# Designing a minibinder for a Brevibacterium DUF6194 protein

The target is a DUF6194 domain-containing protein from Brevibacterium, possibly just one domain of it.

Target sequence: MHEIIDRFHTLDGLLHIAPEAGGPYPELTWGDHFFYFAPDGEVLANTQPFATIITKDYPDDTASELSAPDRWRLNLHIGRARFSALFGEPGPDVDANADTPGQQSVTDAIHPHPLYRRQGWVAVVNPGSRTEKQVDELLIAAHDDARHRWERAQS

Starting binder, 67 residues: SEVEEFIKYVKLAGVELAAGRARYLKKEFKDDEDLKEILDSRLRDIGSPMEDLIRKLEEYVRRKEGQ

The two are predicted to dock like this:
Amino acid sequence: MHEIIDRFHTLDGLLHIAPEAGGPYPELTWGDHFFYFAPDGEVLANTQPFATIITKDYPDDTASELSAPDRWRLNLHIGRARFSALFGEPGPDVDANADTPGQQSVTDAIHPHPLYRRQGWVAVVNPGSRTEKQVDELLIAAHDDARHRWERAQS
Amino acid sequence: SEVEEFIKYVKLAGVELAAGRARYLKKEFKDDEDLKEILDSRLRDIGSPMEDLIRKLEEYVRRKEGQ
């Protein structure tokens, strides 16, 4: 996890929010990481993260089995075009009682995001050596798209 | 309250990443038509400002706390 966080900090205009106890963010998000393109250092009303790291199951998002020890999920907003190049049609969101239990929990593999695949999000549980190069390429692409969205909003 | 926590989440994660949390809230408060209307109308309309959703939820919280 530290290596990926360090990689985000090399990116231009990067803002990193790491919610913790005592801060203004929901307890559910404590220990998670949110990454924005925000060169002014502020999350504006229309600014969304282009990447997140989630470190536990949410009540609405349990497919990756993140409540087990030392499990975390990198989520990247790569957009619909790049998503389609990798996976084709996004398919339905993952139902906890559905067809392929455990696929969303496989470590070091890039998958459609369980909830936000239709919006062009992908997920990787505990990225490692198998996905290292592709994750770095997608991370850079997600950042570049976020920067472009910010630039359009300035005009 | 859980709606207050949801407001904080929307401010952090944005409207798009709040959709799963919104579905969970609607199930948990399935008999609350006012909350359902706010979530259905504001989360589906991506063109709607996040400020509108937050304002409506804050008004909802004030009304429920005033009871």

The target's site combines strand residues such as Phe34, Tyr36 and Trp121, a helical stretch from Glu27 to Thr29, and loops bearing Gln48, Asp60 and Tyr116. All structures and binding outcomes here are computed, with no experimental measurements behind them. Each candidate is made from, and compared with, the best design so far, called the parent.

## Candidate 1

Binder Leu12, in helix 1, nestles against target Ile17, Tyr25, Thr29 and Phe34 and makes a backbone hydrogen bond to Tyr36. Binder Arg23 grazes target Asp93 and Leu115. What would you expect from histidine in place of Leu12 and leucine in place of Arg23?

Prediction: Expect much weaker binding. No reliable bound arrangement emerges. Polar histidine probably suits this largely hydrophobic patch poorly, though either edit could be responsible.

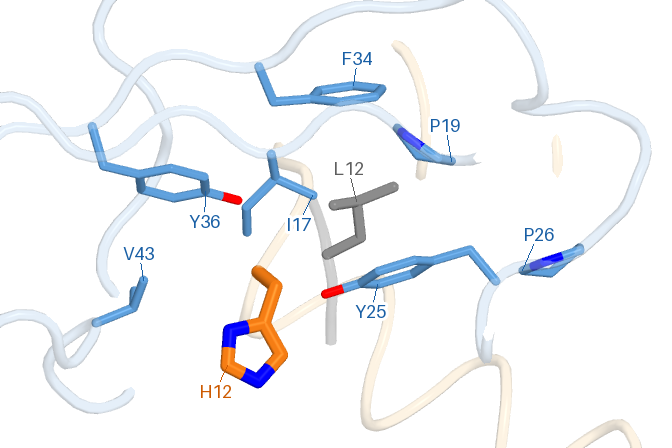
Histidine in place of Leu12 near target Ile17, Tyr25 and Phe34, with the old side chain gray, the new one orange and target residues blue. Here and below, any dashes link polar atoms that lie close in one sampled model; the text counts only contacts that most of the models share.

## Candidate 2

Binder Gly20, in helix 2, makes a backbone hydrogen bond to target Tyr116, while binder Met50, in helix 4, rests on target Ala45. How does a variant with arginine in place of Gly20 and tyrosine in place of Met50 stack up against the parent?

Prediction: Far behind it. The binder's placement becomes uncertain. Having no side chain, glycine may allow a close approach that arginine blocks, although the tyrosine could also interfere.

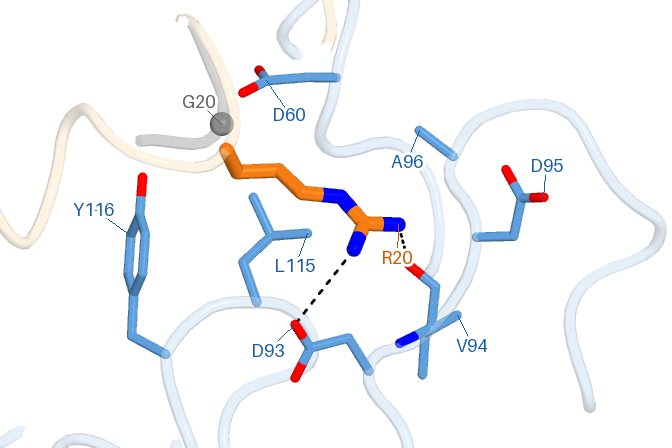
Arginine in place of Gly20, near target Asp60, Leu115 and Tyr116.

## Candidate 3

Binder Arg23, in helix 2, brushes target Asp93 and Leu115, and binder Glu51, in helix 4, lies against target Ala45. Would isoleucine in place of Arg23 and phenylalanine in place of Glu51 be worth keeping?

Prediction: No, modelled binding declines sharply. There is no dependable complex, and the modest original contacts do not explain so large a loss.

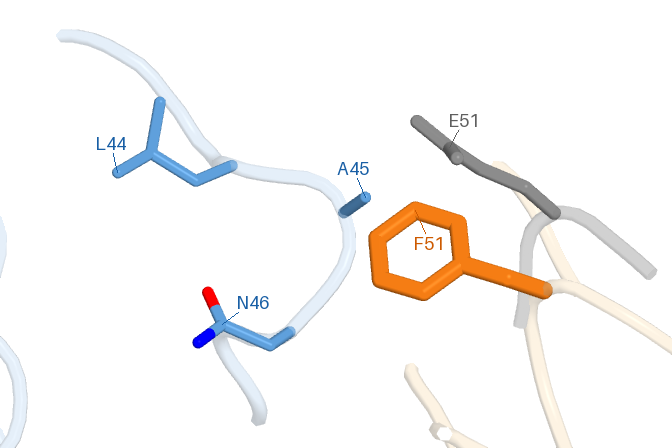
Phenylalanine in place of Glu51, overlaid on the parent's pose near target Leu44, Ala45 and Asn46.

## Candidate 4

Binder Tyr9, in helix 1, contacts target Thr29 and Tyr58. Binder Arg21, in helix 2, meets target Leu28 and holds Asp60 through a salt bridge and a backbone hydrogen bond. Does valine in place of both Tyr9 and Arg21 leave affinity intact?

Prediction: No, computed affinity drops steeply. The binder finds no convincing position. Valine can supply neither an aromatic surface nor a positive charge, so both losses plausibly matter.

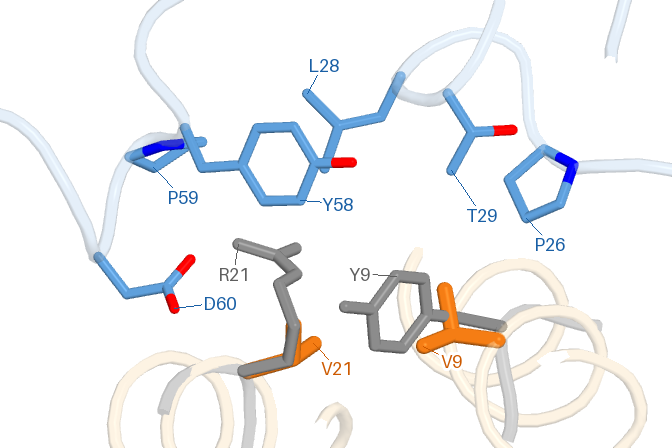
Valine in place of Tyr9 and Arg21, overlaid on the parent's pose near target Thr29, Tyr58 and Asp60.

## Candidate 5

In helix 2, binder Leu17 sits against target Pro49, Tyr116 and Trp121, with a backbone hydrogen bond to Tyr116. Binder Tyr24 leans on target Pro59. Does binding rise with histidine in place of Leu17 and arginine in place of Tyr24?

Prediction: No, it is expected to fall a long way. His17 keeps the backbone bond and both aromatic neighbours but loses target Pro49, and Arg24 only skims Pro59. Binder Gly20 loses its bond to target Tyr116, binder Tyr9 leaves target Tyr58, and binder Arg21 shifts from target Leu28 to Tyr58. Poorer packing against the two prolines may unsettle the wider interface.

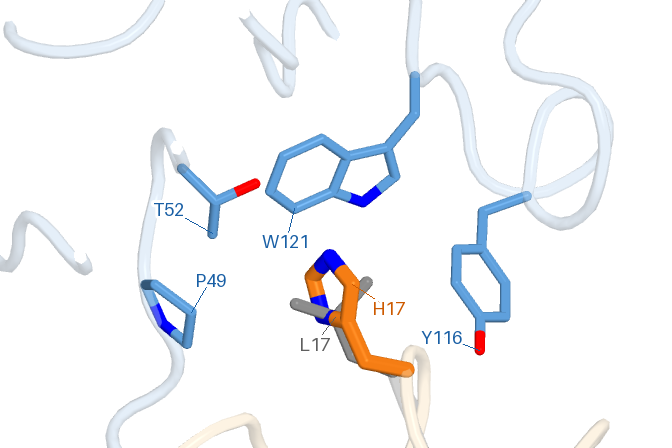
Histidine in place of Leu17, near target Pro49, Tyr116 and Trp121.

## Candidate 6

Binder Gly14, in a loop, lightly touches target Gln48. Binder Glu16, in helix 2, hydrogen-bonds to target Gln48 and Trp121 and contacts Gln119. Which way does affinity shift with histidine in place of Gly14 and phenylalanine in place of Glu16?

Prediction: Downward; predicted affinity drops greatly. No trustworthy complex results. Phenylalanine cannot make glutamate's side-chain hydrogen bonds, and the loop may also need glycine's flexibility.

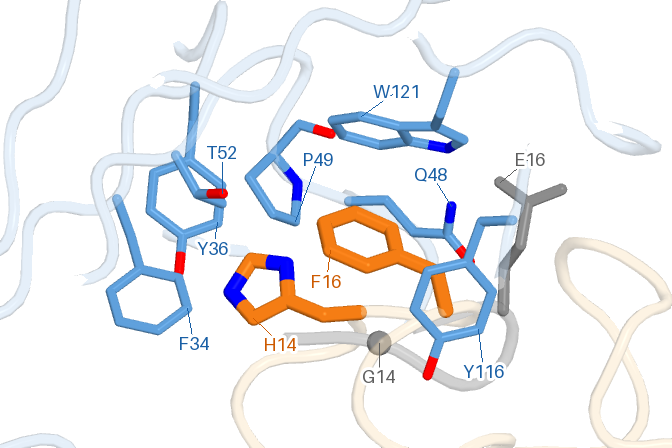
Histidine in place of Gly14 and phenylalanine in place of Glu16, overlaid on the parent's pose near target Gln48 and Trp121.

## Candidate 7

Binder Leu12 occupies the patch around target Tyr25 and Phe34, while binder Glu16 bonds to target Gln48 and Trp121. What would you expect from phenylalanine in place of Leu12 and arginine in place of Glu16?

Prediction: Expect far weaker binding. The bound geometry is unresolved. Phenylalanine is hydrophobic but may be too bulky here, and arginine may be too long for glutamate's partners. The two effects cannot be separated.

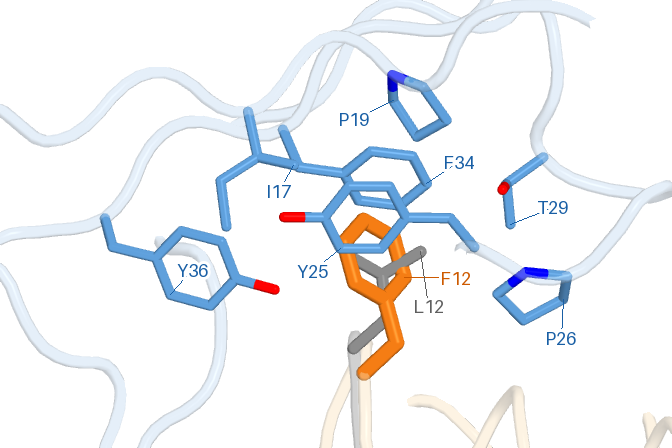
Phenylalanine in place of Leu12, near target Tyr25, Phe34 and Tyr36.

## Candidate 8

Binder Leu17 fits against target Pro49, Tyr116 and Trp121, and binder Tyr24 covers target Pro59. How does a variant with isoleucine in place of Leu17 and threonine in place of Tyr24 compare with the parent?

Prediction: Far behind it, with no clear docking position. Both new side chains branch next to the backbone, which could strain helix 2 and alter its fit. Threonine also lacks a ring to lay against proline.

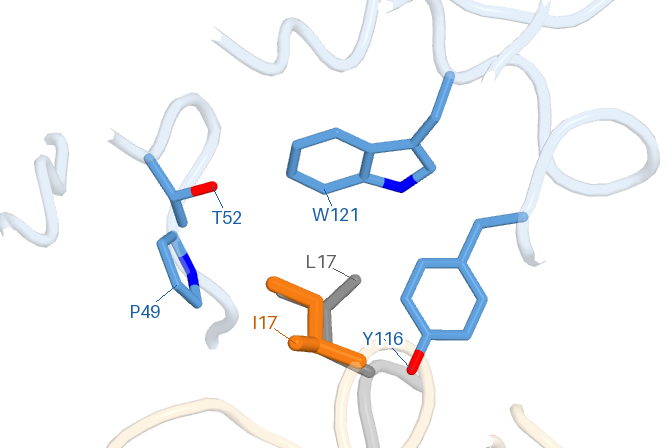
Isoleucine in place of Leu17, near target Pro49, Tyr116 and Trp121.

## Candidate 9

Binder Glu16 hydrogen-bonds to target Gln48 and Trp121, whereas binder Glu58, in helix 4, has no lasting target contact. Would glutamine in place of Glu16 and arginine in place of Glu58 be worth keeping?

Prediction: Yes, modelled binding improves, and both edits pass into the new parent. Gln16 keeps the bond to target Trp121 and the contact with Gln119, and now rests against Gln48 without hydrogen bonds. Arg58 stays off the interface. A neutral amide may be easier to bury than a charge, but the distant edit could contribute too.

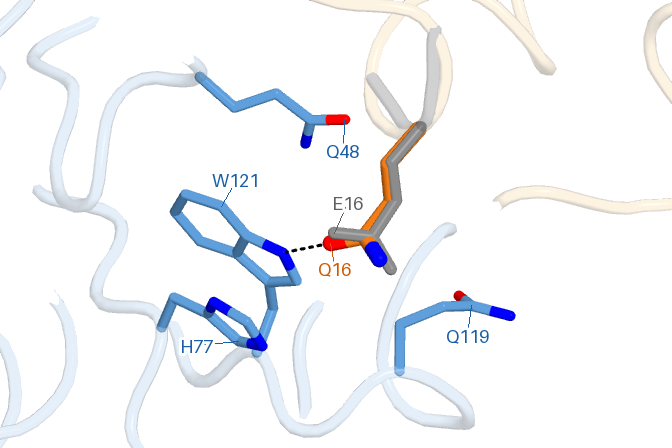
Glutamine in place of Glu16, near target Gln48, Gln119 and Trp121.

## Candidate 10

Binder Glu33, in helix 3, makes no persistent target contact, and binder Met50 touches target Ala45. Do proline in place of Glu33 and glutamate in place of Met50 leave affinity intact?

Prediction: Yes, computed affinity is about the same, and neither edit is carried forward. Pro33 remains uninvolved, Glu50 trades the Ala45 contact for a backbone hydrogen bond to target Asn46, and binder Glu5 gains a hydrogen bond to the backbone of target Glu27. Such bonds may add little where water competes for them.

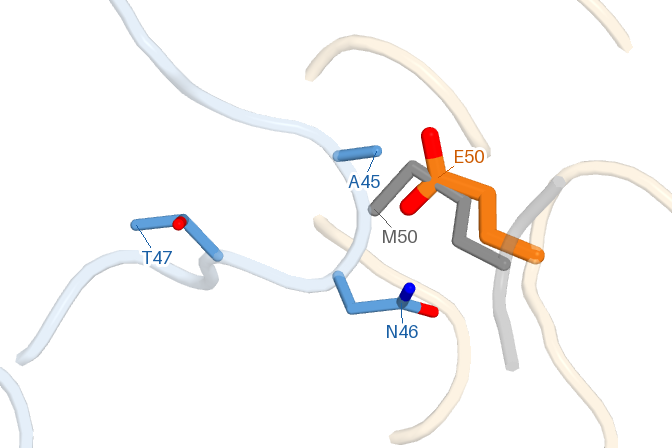
Glutamate in place of Met50, near target Ala45, Asn46 and Thr47.

## Candidate 11

Binder Ala13, in helix 1, grazes target Phe34, Gln48 and Pro49, and binder Gly20 bonds to target Tyr116. Does binding rise with aspartate in place of Ala13 and lysine in place of Gly20?

Prediction: No, it is predicted to fall heavily. The binder cannot be placed reliably. Aspartate may bring charge too near nonpolar groups, while lysine may crowd the space glycine leaves open.

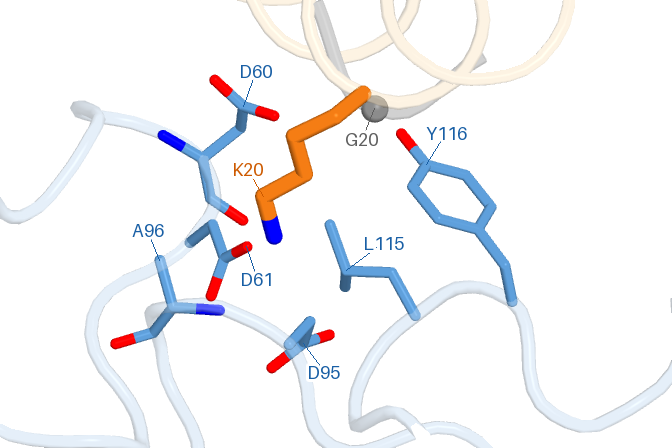
Lysine in place of Gly20, overlaid on the parent's pose near target Asp60, Leu115 and Tyr116.

## Candidate 12

Binder Lys11, in helix 1, just reaches target Val43, and binder Leu17 lies among target Pro49, Tyr116 and Trp121. Which way does affinity move with histidine in place of Lys11 and aspartate in place of Leu17?

Prediction: Downward; expected affinity is much lower. No credible binding mode appears. Burying aspartate's charge among those rings is a likely cause, though that edit is not tested alone.

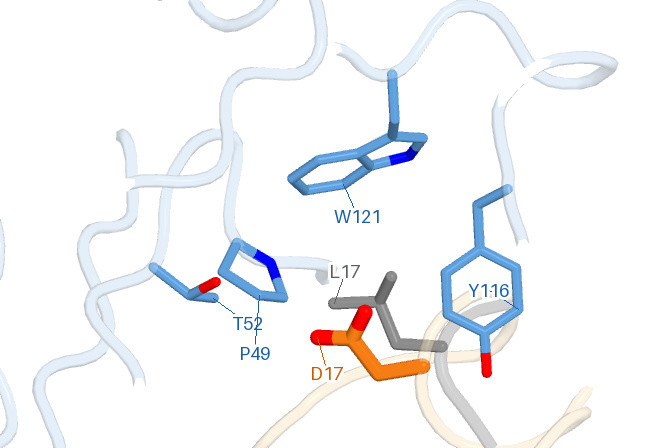
Aspartate in place of Leu17, near target Pro49, Tyr116 and Trp121.

## Candidate 13

Binder Leu12 contacts target Ile17, Tyr25, Thr29 and Phe34, while binder Ile46, in a loop, has no regular target partner. What would you expect from glutamine in place of Leu12 and serine in place of Ile46?

Prediction: Expect much weaker binding, with no well-defined complex. Glutamine probably gives up hydrophobic packing, and losing isoleucine might also loosen the binder's own fold.

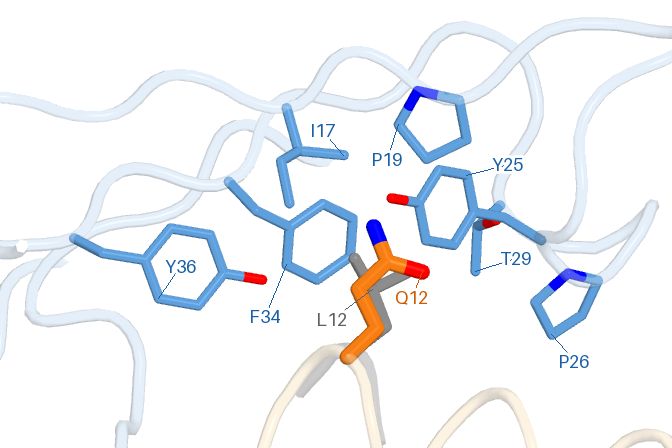
Glutamine in place of Leu12, overlaid on the parent's pose near target Ile17, Tyr25 and Phe34.

## Candidate 14

Binder Lys8, in helix 1, lies along target Pro26, and binder Ala18, in helix 2, brushes target Tyr116. How does a variant with phenylalanine in place of Lys8 and asparagine in place of Ala18 measure up to the parent?

Prediction: Far behind it. Its position on the target is uncertain, and the original contacts offer no clear explanation. Asparagine's lower preference for helices may play a part.

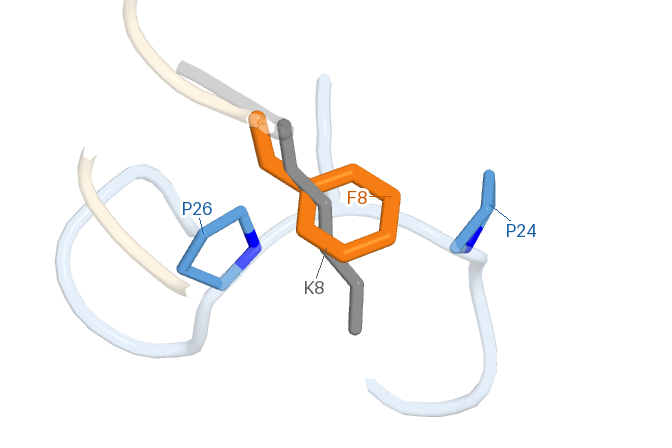
Phenylalanine in place of Lys8, near target Pro24 and Pro26.

## Candidate 15

Binder Glu5, in helix 1, skims target Pro26 and Glu27, and the backbone of binder Gly20 bonds to target Tyr116. Would aspartate in place of Glu5 and valine in place of Gly20 be worth keeping?

Prediction: No, modelled binding declines severely, leaving no dependable arrangement. Valine, lysine and arginine at position 20 all accompany large losses, which suggests a shortage of room, although each comes with another edit.

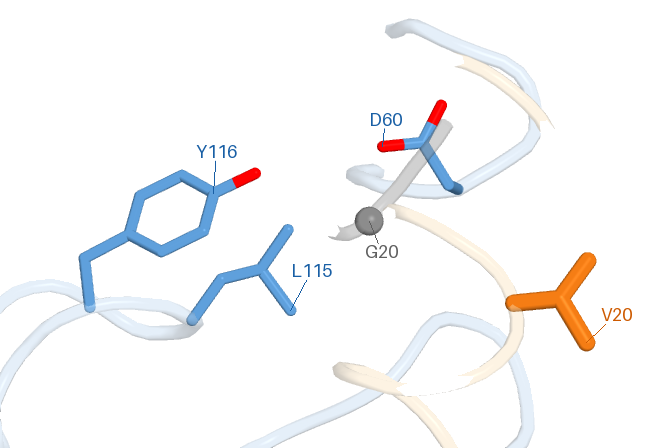
Valine in place of Gly20, overlaid on the parent's pose near target Asp60, Leu115 and Tyr116.

## Candidate 16

Binder Arg42, in helix 3, and Gly66, in helix 4, have no sustained contact with the target. Do methionine in place of Arg42 and arginine in place of Gly66 leave affinity unchanged?

Prediction: No, computed affinity actually increases, and both edits are kept. Neither new residue engages the target, so contacts do not explain the gain. A steadier binder fold is one possibility, since arginine favors helices more than glycine does.

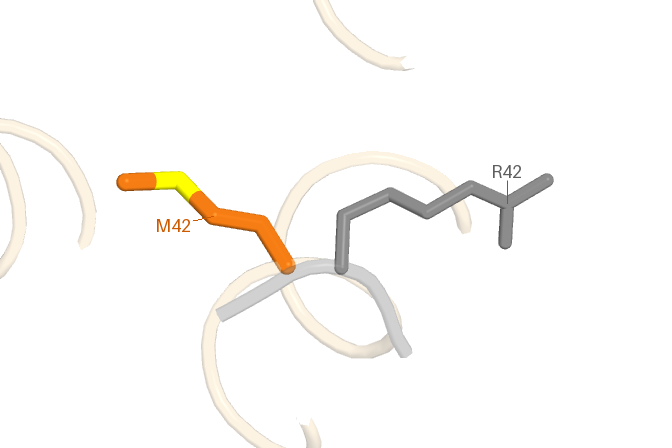
Methionine in place of Arg42, with no target residue close enough to be drawn.

## Which design comes out best?

Candidate 16 does, with far better predicted binding than the start. It carries Gln16, Met42, Arg58 and Arg66, and its interface is modelled with confidence.

Final sequence: SEVEEFIKYVKLAGVQLAAGRARYLKKEFKDDEDLKEILDSMLRDIGSPMEDLIRKLREYVRRKERQ

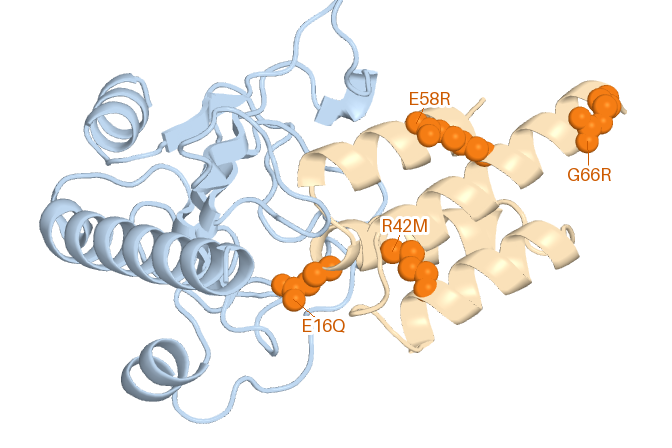
The final complex, with the target pale blue, the binder pale orange and side chains that differ from the start as orange spheres.

## What does this target want from a binder?

The predictions favor an interface carried by binder helices 1 and 2, though paired edits make each position's role an inference. They favor leucine at 12, against target Tyr25 and Phe34, leucine at 17, against target Pro49, Tyr116 and Trp121, and glycine at 20, close to target Tyr116. Around these, they favor a hydrogen-bonding glutamine at 16 for target Trp121, arginine at 21 for target Asp60, and tyrosines at 9 and 24 for target Tyr58 and Pro59.

The predictions argue against polar or differently shaped replacements for either leucine, added bulk at 20, phenylalanine or arginine at 16, and hydrophobic replacements for binder Lys8, Arg23 and Glu51. They favor conservative changes at the interface and leave more freedom at some positions away from it.